Side-chain swaps in a minibinder for an anaerobic ribonucleoside-triphosphate reductase activating protein

The target is the anaerobic ribonucleoside-triphosphate reductase activating protein of an unclassified member of the Elusimicrobiota.

Target sequence: MKIGAALEFNLMDFPGKIAAVAFTPGCNYRCPHCHAAPLLKDAKDLGSEGFLNYLDTVKDWVNGVVICGGEPTLQPNLIPFIKKLRERKLAVKLDTNGSNPEVLAQLLAEGLVDYVAMDVKGPRFLWPATAGVEGHCDAMTESLKLVARFPVYEFRTTVAPVLRGNGEITFLTVQEMAAAARYVAQTTGTDAHKYYVQKFVPRKDGLLDARLESFPETPLQLLQDIHKEVLKHLPNTQVRG

Starting binder: REFTREERRLFRAAKRLNNRYKRRYFGRGGFSSFNPKLDSSTLRALRRMRALYERYNRFYDRER

Modelled complex:
């Protein structure tokens, strides 16, 4: 289990927990708006044993771990690592792009993860542009169904600029976000999901595609228009960011 | 579902404390220096916050 970066603790990312955060290196997506660019390019392994030893020193006030980063399901030792967290009686939240439904199915079957947050990168027809790669649409469909079976879960989409095939760079539109919401509802057979529409916040030197660093944050009016339309398909939608 | 006055105070305190410490990504020298050297008042606040989170966790797990 490789850890490319870590937060000592975080009070907001795991609701109801004070959680340390482990960022795994490497991703099978190349999302232009990805804030984990250093993890994709230059990440060294900080060592999972050192992280576990740290957790043992803070157990009187840290009671959870968020596993995120690039894509944690790429780590071959993810499941053994989560078992070590469970042995320490720590709650586990997994953030994932949903590209590996086989790992999610195993985590679900073994009851190892308390909270899954899955990125929905956009509607199915924009997948190559929003994920920055080809060929994961069937995995996404499968993972939506699996994630909805975890004890606590959320789906979320960042309203990011999209690198269009014609060379334009424009935000995800109201219609595209509505299509993403319909896809989630249709695929899972329910609209009762906790869904977050997230603001894109540009970061200098932190984004995978530097062209997006000059873009503004997602306009408030666009977020509001998206929220209104997405609510028609996923009524438990909130804006976050 | 509306939060109680105590829950709102908890969330505001958590948000302020989180913002103060949200950029502690690495200890220098990797995990050998990964020690949150927090003053005693901050540690008392964190322990109190965990106790309050655990007290109200049932409401949050059901709603959040």
């Amino acid at each position: 289990m490789k850890i490319g970066a870590a937060l000592e603790f975080n009070l907001m990312d795991f609701p109801g927990k004070i959680a340390a955060v482990a960022f795994t290196p490497g991703c099978n997506y190349r999302c232009p708006h990805c804030h984990a660019a250093p993890l994709l390019k230059d990440a060294k392994d900080l060592g999972s044993e050192g992280f576990l030893n740290y957790l043992d020193t803070v157990k009187d006030w840290v009671n959870g771990v968020v596993i995120c980063g690039g894509e944690p399901t790429l780590q071959p030792n993810l499941i053994p690592f989560i078992k070590k967290l469970r042995e320490r009686k720590l709650a586990v939240k997994l953030d994932t792009n949903g590209s590996n439904p086989e790992v999610l199915a195993q985590l679900l079957a073994e009851g190892l993860v308390d909270y899954v947050a899955m990125d929905v990168k956009g509607p199915r027809f924009l997948w190559p542009a929003t994920a920055g790669v080809e060929g994961h649409c069937d995995a996404m469909t499968e993972s939506l169904k699996l994630v909805a079976r975890f004890p606590v879960y959320e789906f979320r989409t960042t309203v990011a600029p999209v690198l269009r095939g014609n060379g334009e760079i424009t935000f995800l539109t109201v219609q595209e976000m509505a299509a993403a919401a319909r896809y989630v509802a249709q695929t899972t057979g329910t609209d009762a999901h906790k869904y977050y529409v997230q603001k894109f916040v540009p970061r200098k030197d932190g984004l995978l595609d530097a062209r997006l660093e000059s873009f503004p944050e997602t306009p408030l009016q666009l977020l509001q228009d998206i929220h209104k339309e997405v609510l028609k398909h996923l009524p438990n939608t909130q804006v976050r960011g | 579902r509306e939060f109680t006055r105590e829950e709102r105070r908890l969330f505001r305190a958590a948000k302020r404390l989180n913002n103060r410490y949200k950029r502690r990504y690495f200890g220098r020298g990797g995990f050998s220096s990964f020690n949150p050297k927090l003053d005693s008042s901050t540690l008392r606040a964190l322990r109190r916050m965990r106790a309050l989170y655990e007290r109200y966790n049932r409401f949050y797990d059901r709603e959040r």

Every complex described here is a computed model, and every binding outcome is a prediction rather than a measurement.

1. Consider two swaps in the binder's second helix, R to E at position 47 and Y to D at position 53. They are predicted to hurt binding badly. In the starting design, the incumbent, R47 forms a salt bridge with target D60, while Y53 hydrogen-bonds to the backbone of target L11 and rests on G16, K17 and I18. The candidate has no reliable pose, but charge repulsion near D60 and the lost ring are both plausible causes.

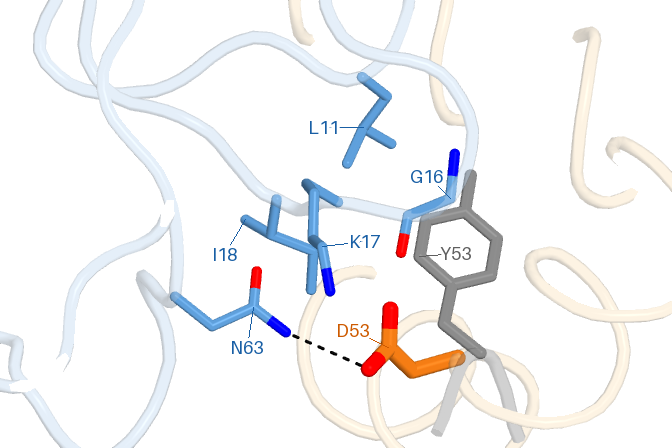
Y to D at position 53 near target L11, G16, K17 and I18, with the old side chain gray, the new one orange and target residues blue. Throughout, dashed lines are the polar contacts of just the one model drawn; the text goes by what most predictions agree on, which may be fewer bonds.

2. After F to Y at position 34 and L to Y at position 46, the modelled interface is far less stable. The binder's loop residue F34 lies against target A6, L7, E8 and Y54, and its helical L46 against target F9, L11 and W61. No dependable pose emerges. These largely nonpolar sites may accommodate added hydroxyls or bulk poorly.

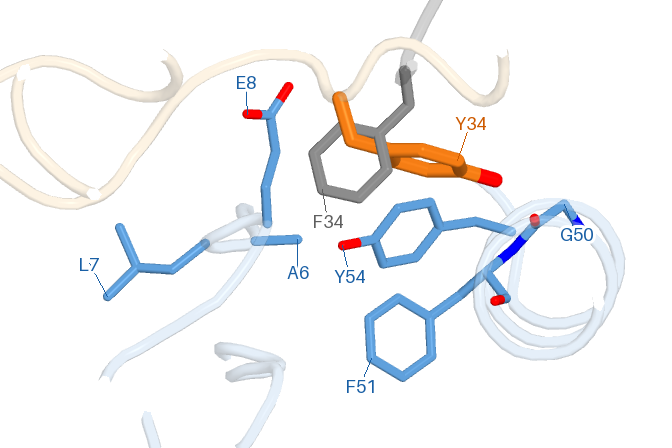
F to Y at position 34, laid onto the incumbent's pose, near target A6, L7, E8 and Y54.

3. With K to R at position 22 and R to H at position 50, the binder is predicted to bind more weakly than the incumbent. Binder K22 has no lasting contact, whereas R50 reaches the backbone of target K59 and lies along W61 and N63. Histidine may be too short to do the same, though the candidate's placement is uncertain.

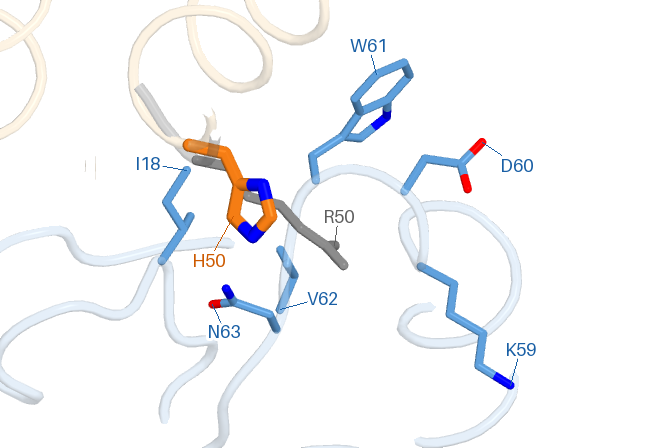
R to H at position 50 near target K59, W61 and N63.

4. Against the incumbent, the candidate with F to Y at position 34, R to V at position 50 and N to L at position 57 loses heavily on predicted affinity. Binder N57 only grazes target G16 and K17, so the other swaps are likelier culprits. Valine cannot supply arginine's side-chain hydrogen bond, and tyrosine again adds a hydroxyl at position 34. No trustworthy pose is available to check either idea.

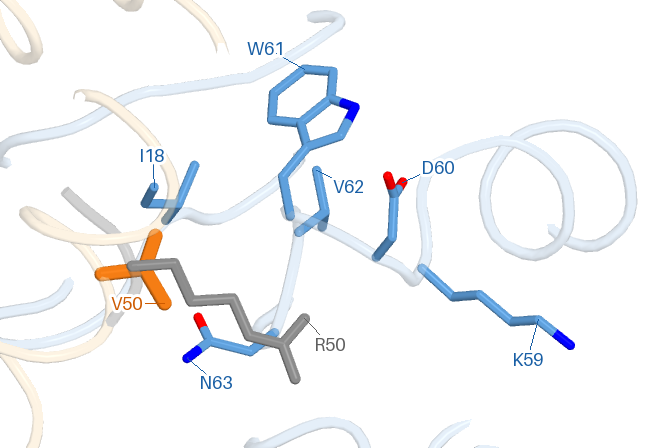
R to V at position 50, laid onto the incumbent's pose, near target K59, W61 and N63.

5. Take Y to M at position 25 and R to N at position 50. The pair is expected to hurt binding, and the model finds no settled pose. Methionine gives up the ring that the binder's first helix sets against target L7 and F23. Asparagine can donate hydrogen bonds but probably lacks the reach for the backbone of target K59.

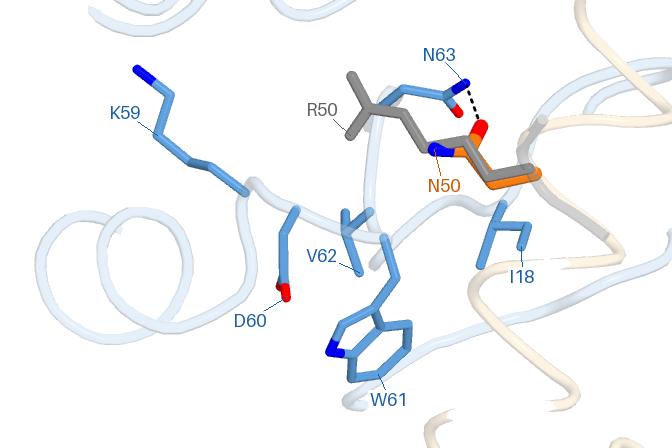
R to N at position 50 near target K59, W61 and N63.

6. The interface after Y to Q at position 25 and M to F at position 49 is predicted to be less stable. Glutamine offers a polar amide to the greasy target L7 and F23, while a rigid ring replaces the flexible binder M49 beside target L11 and I18. Either could be costly, but the pose is too uncertain to say.

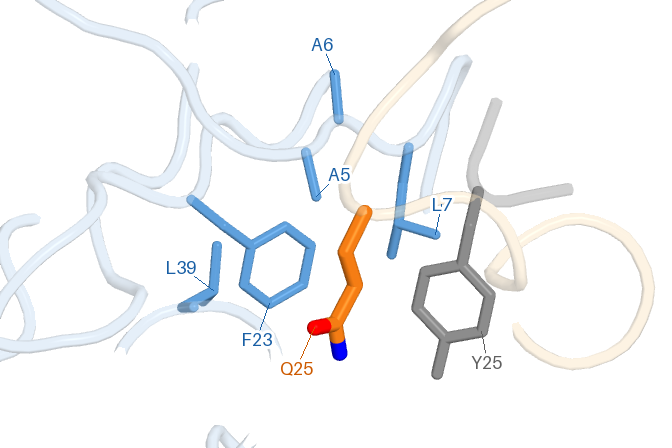
Y to Q at position 25, laid onto the incumbent's pose, near target L7 and F23.

7. Given Y to W at position 25 and F to P at position 31, the binder is computed to bind about as strongly as the incumbent, which stays. Binder W25 keeps target F23 and trades L7 for A5. In the loop, proline retains target L46 but loses A6, G50 and F51. Binder F34 picks up target F51, which may partly compensate.

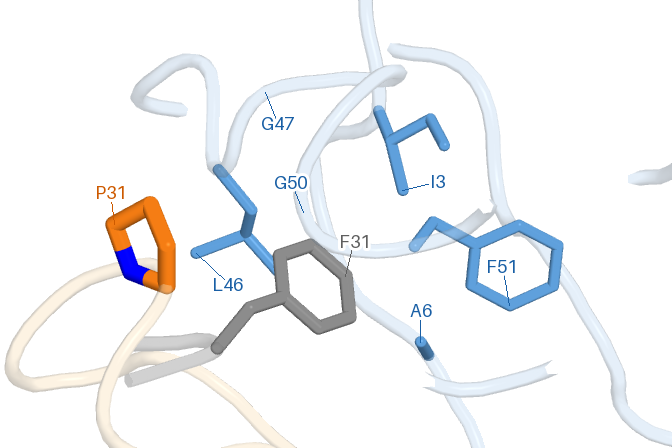
F to P at position 31 near target A6, L46, G50 and F51.

8. The candidate with L to R at position 17 and L to R at position 38 trails the incumbent by a wide margin in predicted affinity. The binder's L17, in the first helix, covers target L11, and its L38, in the loop, covers target W61. No credible pose remains, perhaps because both swaps bring charge to hydrophobic contacts.

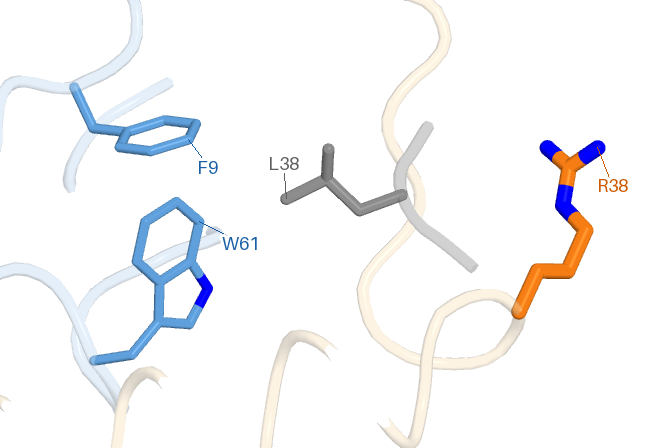
L to R at position 38, laid onto the incumbent's pose, near target F9 and W61.

9. Now consider L to A at position 46 and R to I at position 50. They are predicted to damage binding severely, and the candidate cannot be placed with confidence. Alanine would leave a gap against target F9, L11 and W61. Isoleucine, like histidine, valine and asparagine, lacks arginine's length and charge, though each of these replacements comes with other swaps.

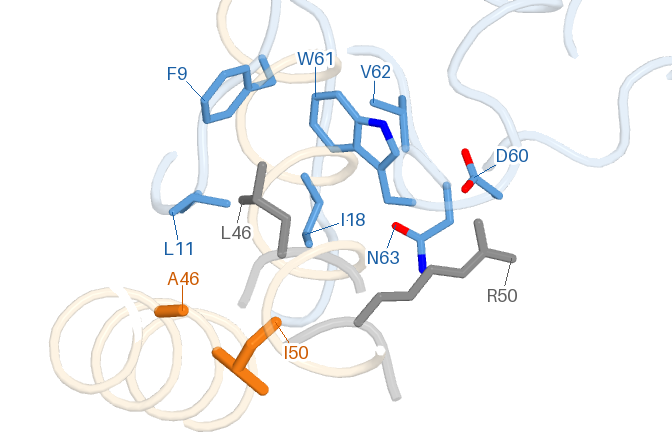
L to A at position 46 and R to I at position 50, laid onto the incumbent's pose, near target F9, L11 and W61.

10. After Y to H at position 21, N to P at position 57 and Y to Q at position 60, the modelled interface is far more stable, and the candidate becomes the incumbent. Where binder Y21 meets only target F9, H21 also lies against L7 and E8 and hydrogen-bonds to E8. Near the binder's tail, Q60 meets target P15, where tyrosine has no regular partner. P57 makes no lasting contact but may stiffen the chain. The pose also shifts, moving binder F31 from target A6, L46 and G50 to A5 and F23, so no single swap can claim the gain.

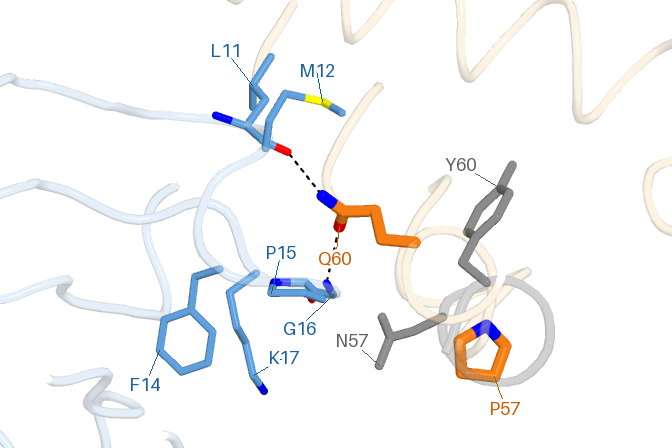
Y to Q at position 60 and N to P at position 57, with the old binder laid onto the new pose, near target P15, G16 and K17.

11. With L to F at position 38 and D to R at position 61, the binder is expected to bind more weakly than the incumbent. Binder F38 keeps target E8 and F9 but exchanges Y54 for W61, and R61 newly meets target P15. Backbone hydrogen bonds from binder N35 to target E8 and from binder L43 to target W61 disappear. The larger ring may displace the loop, a cost that new contacts elsewhere apparently cannot repay.

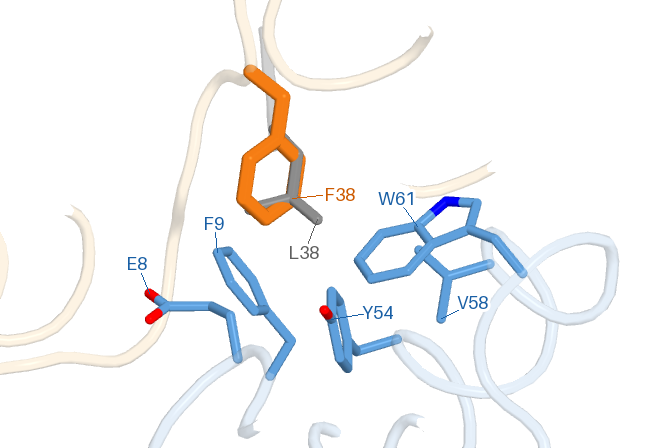
L to F at position 38 near target E8, F9, Y54 and W61.

12. Against the incumbent, N to S at position 18 with H to Y at position 21 loses greatly on computed affinity. Binder S18 keeps the hydrogen bond to the backbone of target L11 but no longer reaches M12. Restoring tyrosine forfeits the contact with target L7 and the hydrogen bond to E8. Together, the swaps seem to loosen the first helix's grip.

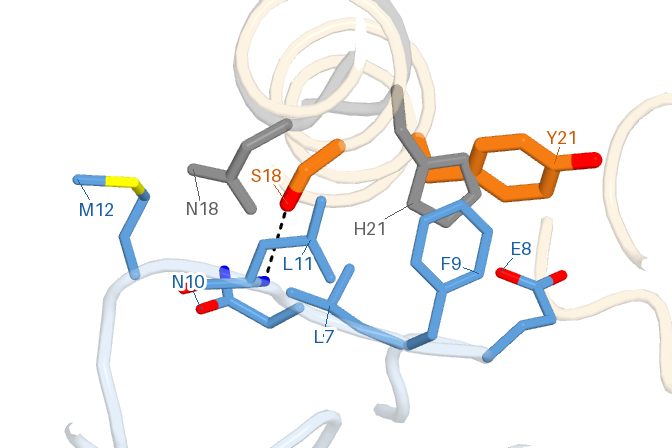
N to S at position 18 and H to Y at position 21 near target L7, E8, L11 and M12.

13. Take Y to W at position 25 and N to D at position 35. They are predicted to help binding, and both are carried forward. Binder W25 preserves tyrosine's contacts with target A6 and L7, including the hydrogen bond to the A6 backbone, and its larger ring extends to F23. Binder D35 keeps a backbone hydrogen bond to target E8, which gains a salt bridge with binder R28. Tryptophan's earlier tie, with another partner swap and pose, suggests that context matters.

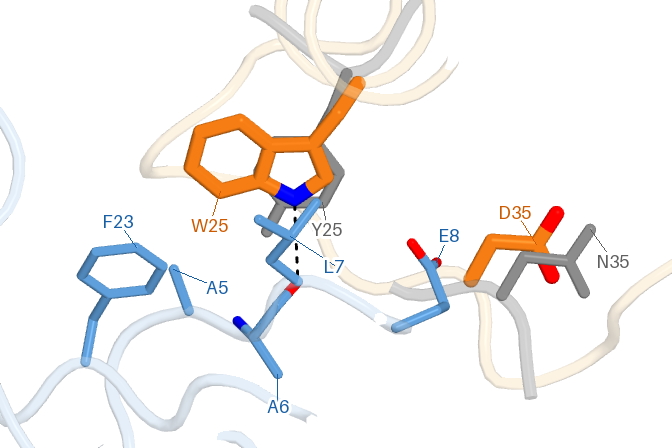
Y to W at position 25 and N to D at position 35 near target A6, L7, E8 and F23.

14. The interface after N to L at position 18 and R to K at position 64 is predicted to be much less stable, with no convincing pose. The binder's terminal R64 merely brushes the target. Its N18, however, hydrogen-bonds to target N10 and the L11 backbone. Leucine is similar in size but has no polar group for those bonds, making it the likelier cause.

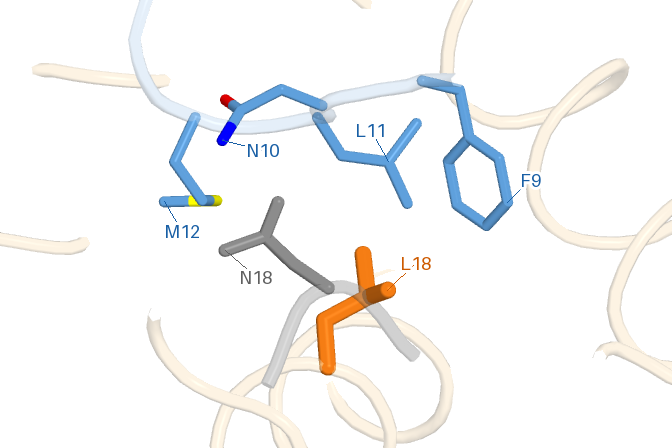
N to L at position 18, laid onto the incumbent's pose, near target N10, L11 and M12.

15. With K to L at position 22 and Y to I at position 53, the binder is modelled to bind more strongly, and it replaces the incumbent. Binder L22 settles onto target L7, which lysine only skims. Binder I53 gives up the hydrogen bond to the backbone of target L11 but presses against that residue, keeping G16, K17 and I18. Binder L46 gains target L11 and I18, and binder E54 hydrogen-bonds to target N63. Better nonpolar packing plausibly outweighs the lost bond.

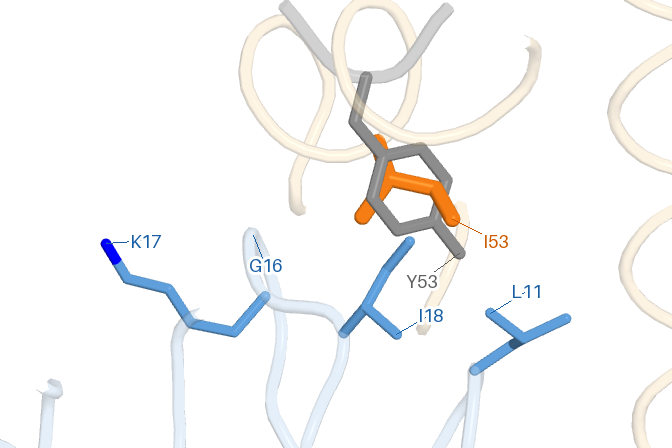
Y to I at position 53 near target L11, G16, K17 and I18.

16. Against the incumbent, the candidate with G to M at position 30 and E to A at position 54 loses on predicted affinity. Binder M30 reaches target R203, but A54 cannot hydrogen-bond to target N63. The backbone pairing of binder S33 with target A6 also goes, perhaps because the loop needs glycine's flexibility.

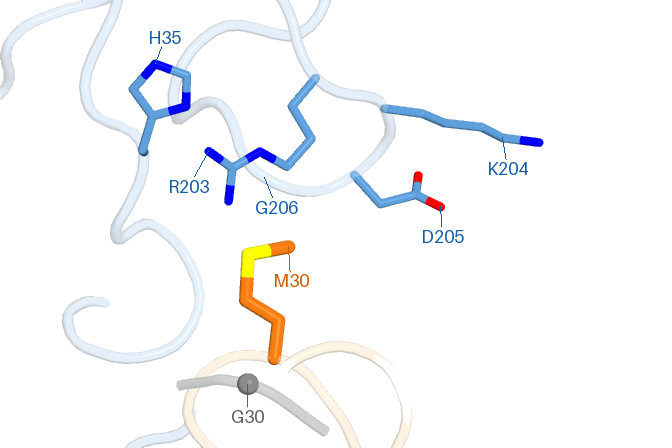
G to M at position 30 near target H35 and R203.

17. Consider L to I at position 17 and L to I at position 43. The pair is expected to hurt binding. Binder I17 still meets target F9 and L11, and I43 still meets target W61, though without the backbone hydrogen bond. Binder I53 and Q60 lose their packing against target L11. Isoleucine branches nearer the backbone and may seat the helices differently, but the contacts explain this only in part.

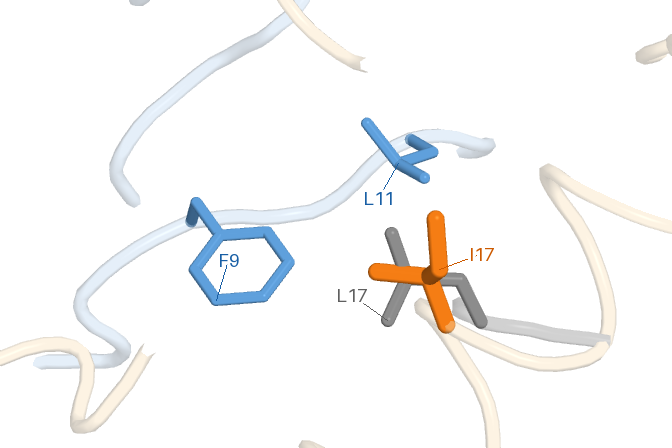
L to I at position 17 near target F9 and L11.

The best design overall is candidate 15, which also inherits the swaps of candidates 10 and 13. It has a confidently modelled interface and is predicted to bind far better than the start.

Final binder: REFTREERRLFRAAKRLNNRHLRRWFGRGGFSSFDPKLDSSTLRALRRMRALIERYPRFQDRER

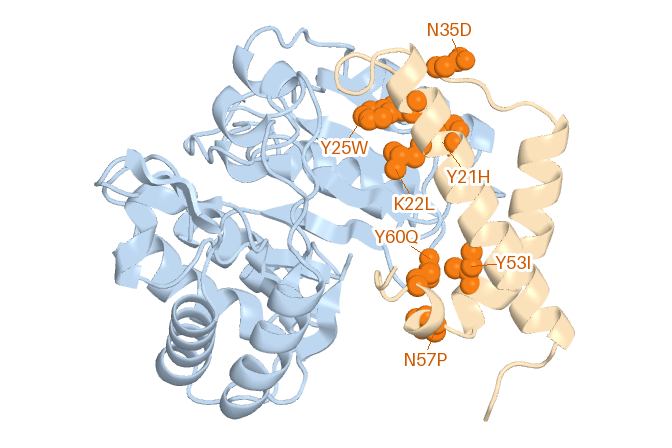
The final complex, with the target pale blue, the binder pale orange and side chains that differ from the start as orange spheres.

The predictions favor a binder that covers the target's stretch from A6 to I18, along with F23, Y54 and W61. Since swaps always come in groups, preferences at single positions remain inferences. For packing, the models favor leucine at binder positions 17, 22, 38, 43 and 46, tryptophan at 25, phenylalanine at 34 and isoleucine at 53. For polar anchoring, they favor binder N18 against target N10 and L11, binder H21 and R28 against target E8, and binder E54 against target N63. The binder's long R50 reaches the backbone of target K59 and D60, and its Q60 bonds to the backbone of the target loop from L11 to K17.

The predictions disfavor charge at the hydrophobic contacts, shorter side chains at binder position 50, loss of the amide at 18, tyrosine at 34, and larger or smaller replacements for leucine at 46. They also argue against swaps that gain side-chain contacts while breaking backbone hydrogen bonds to target A6, E8 or W61.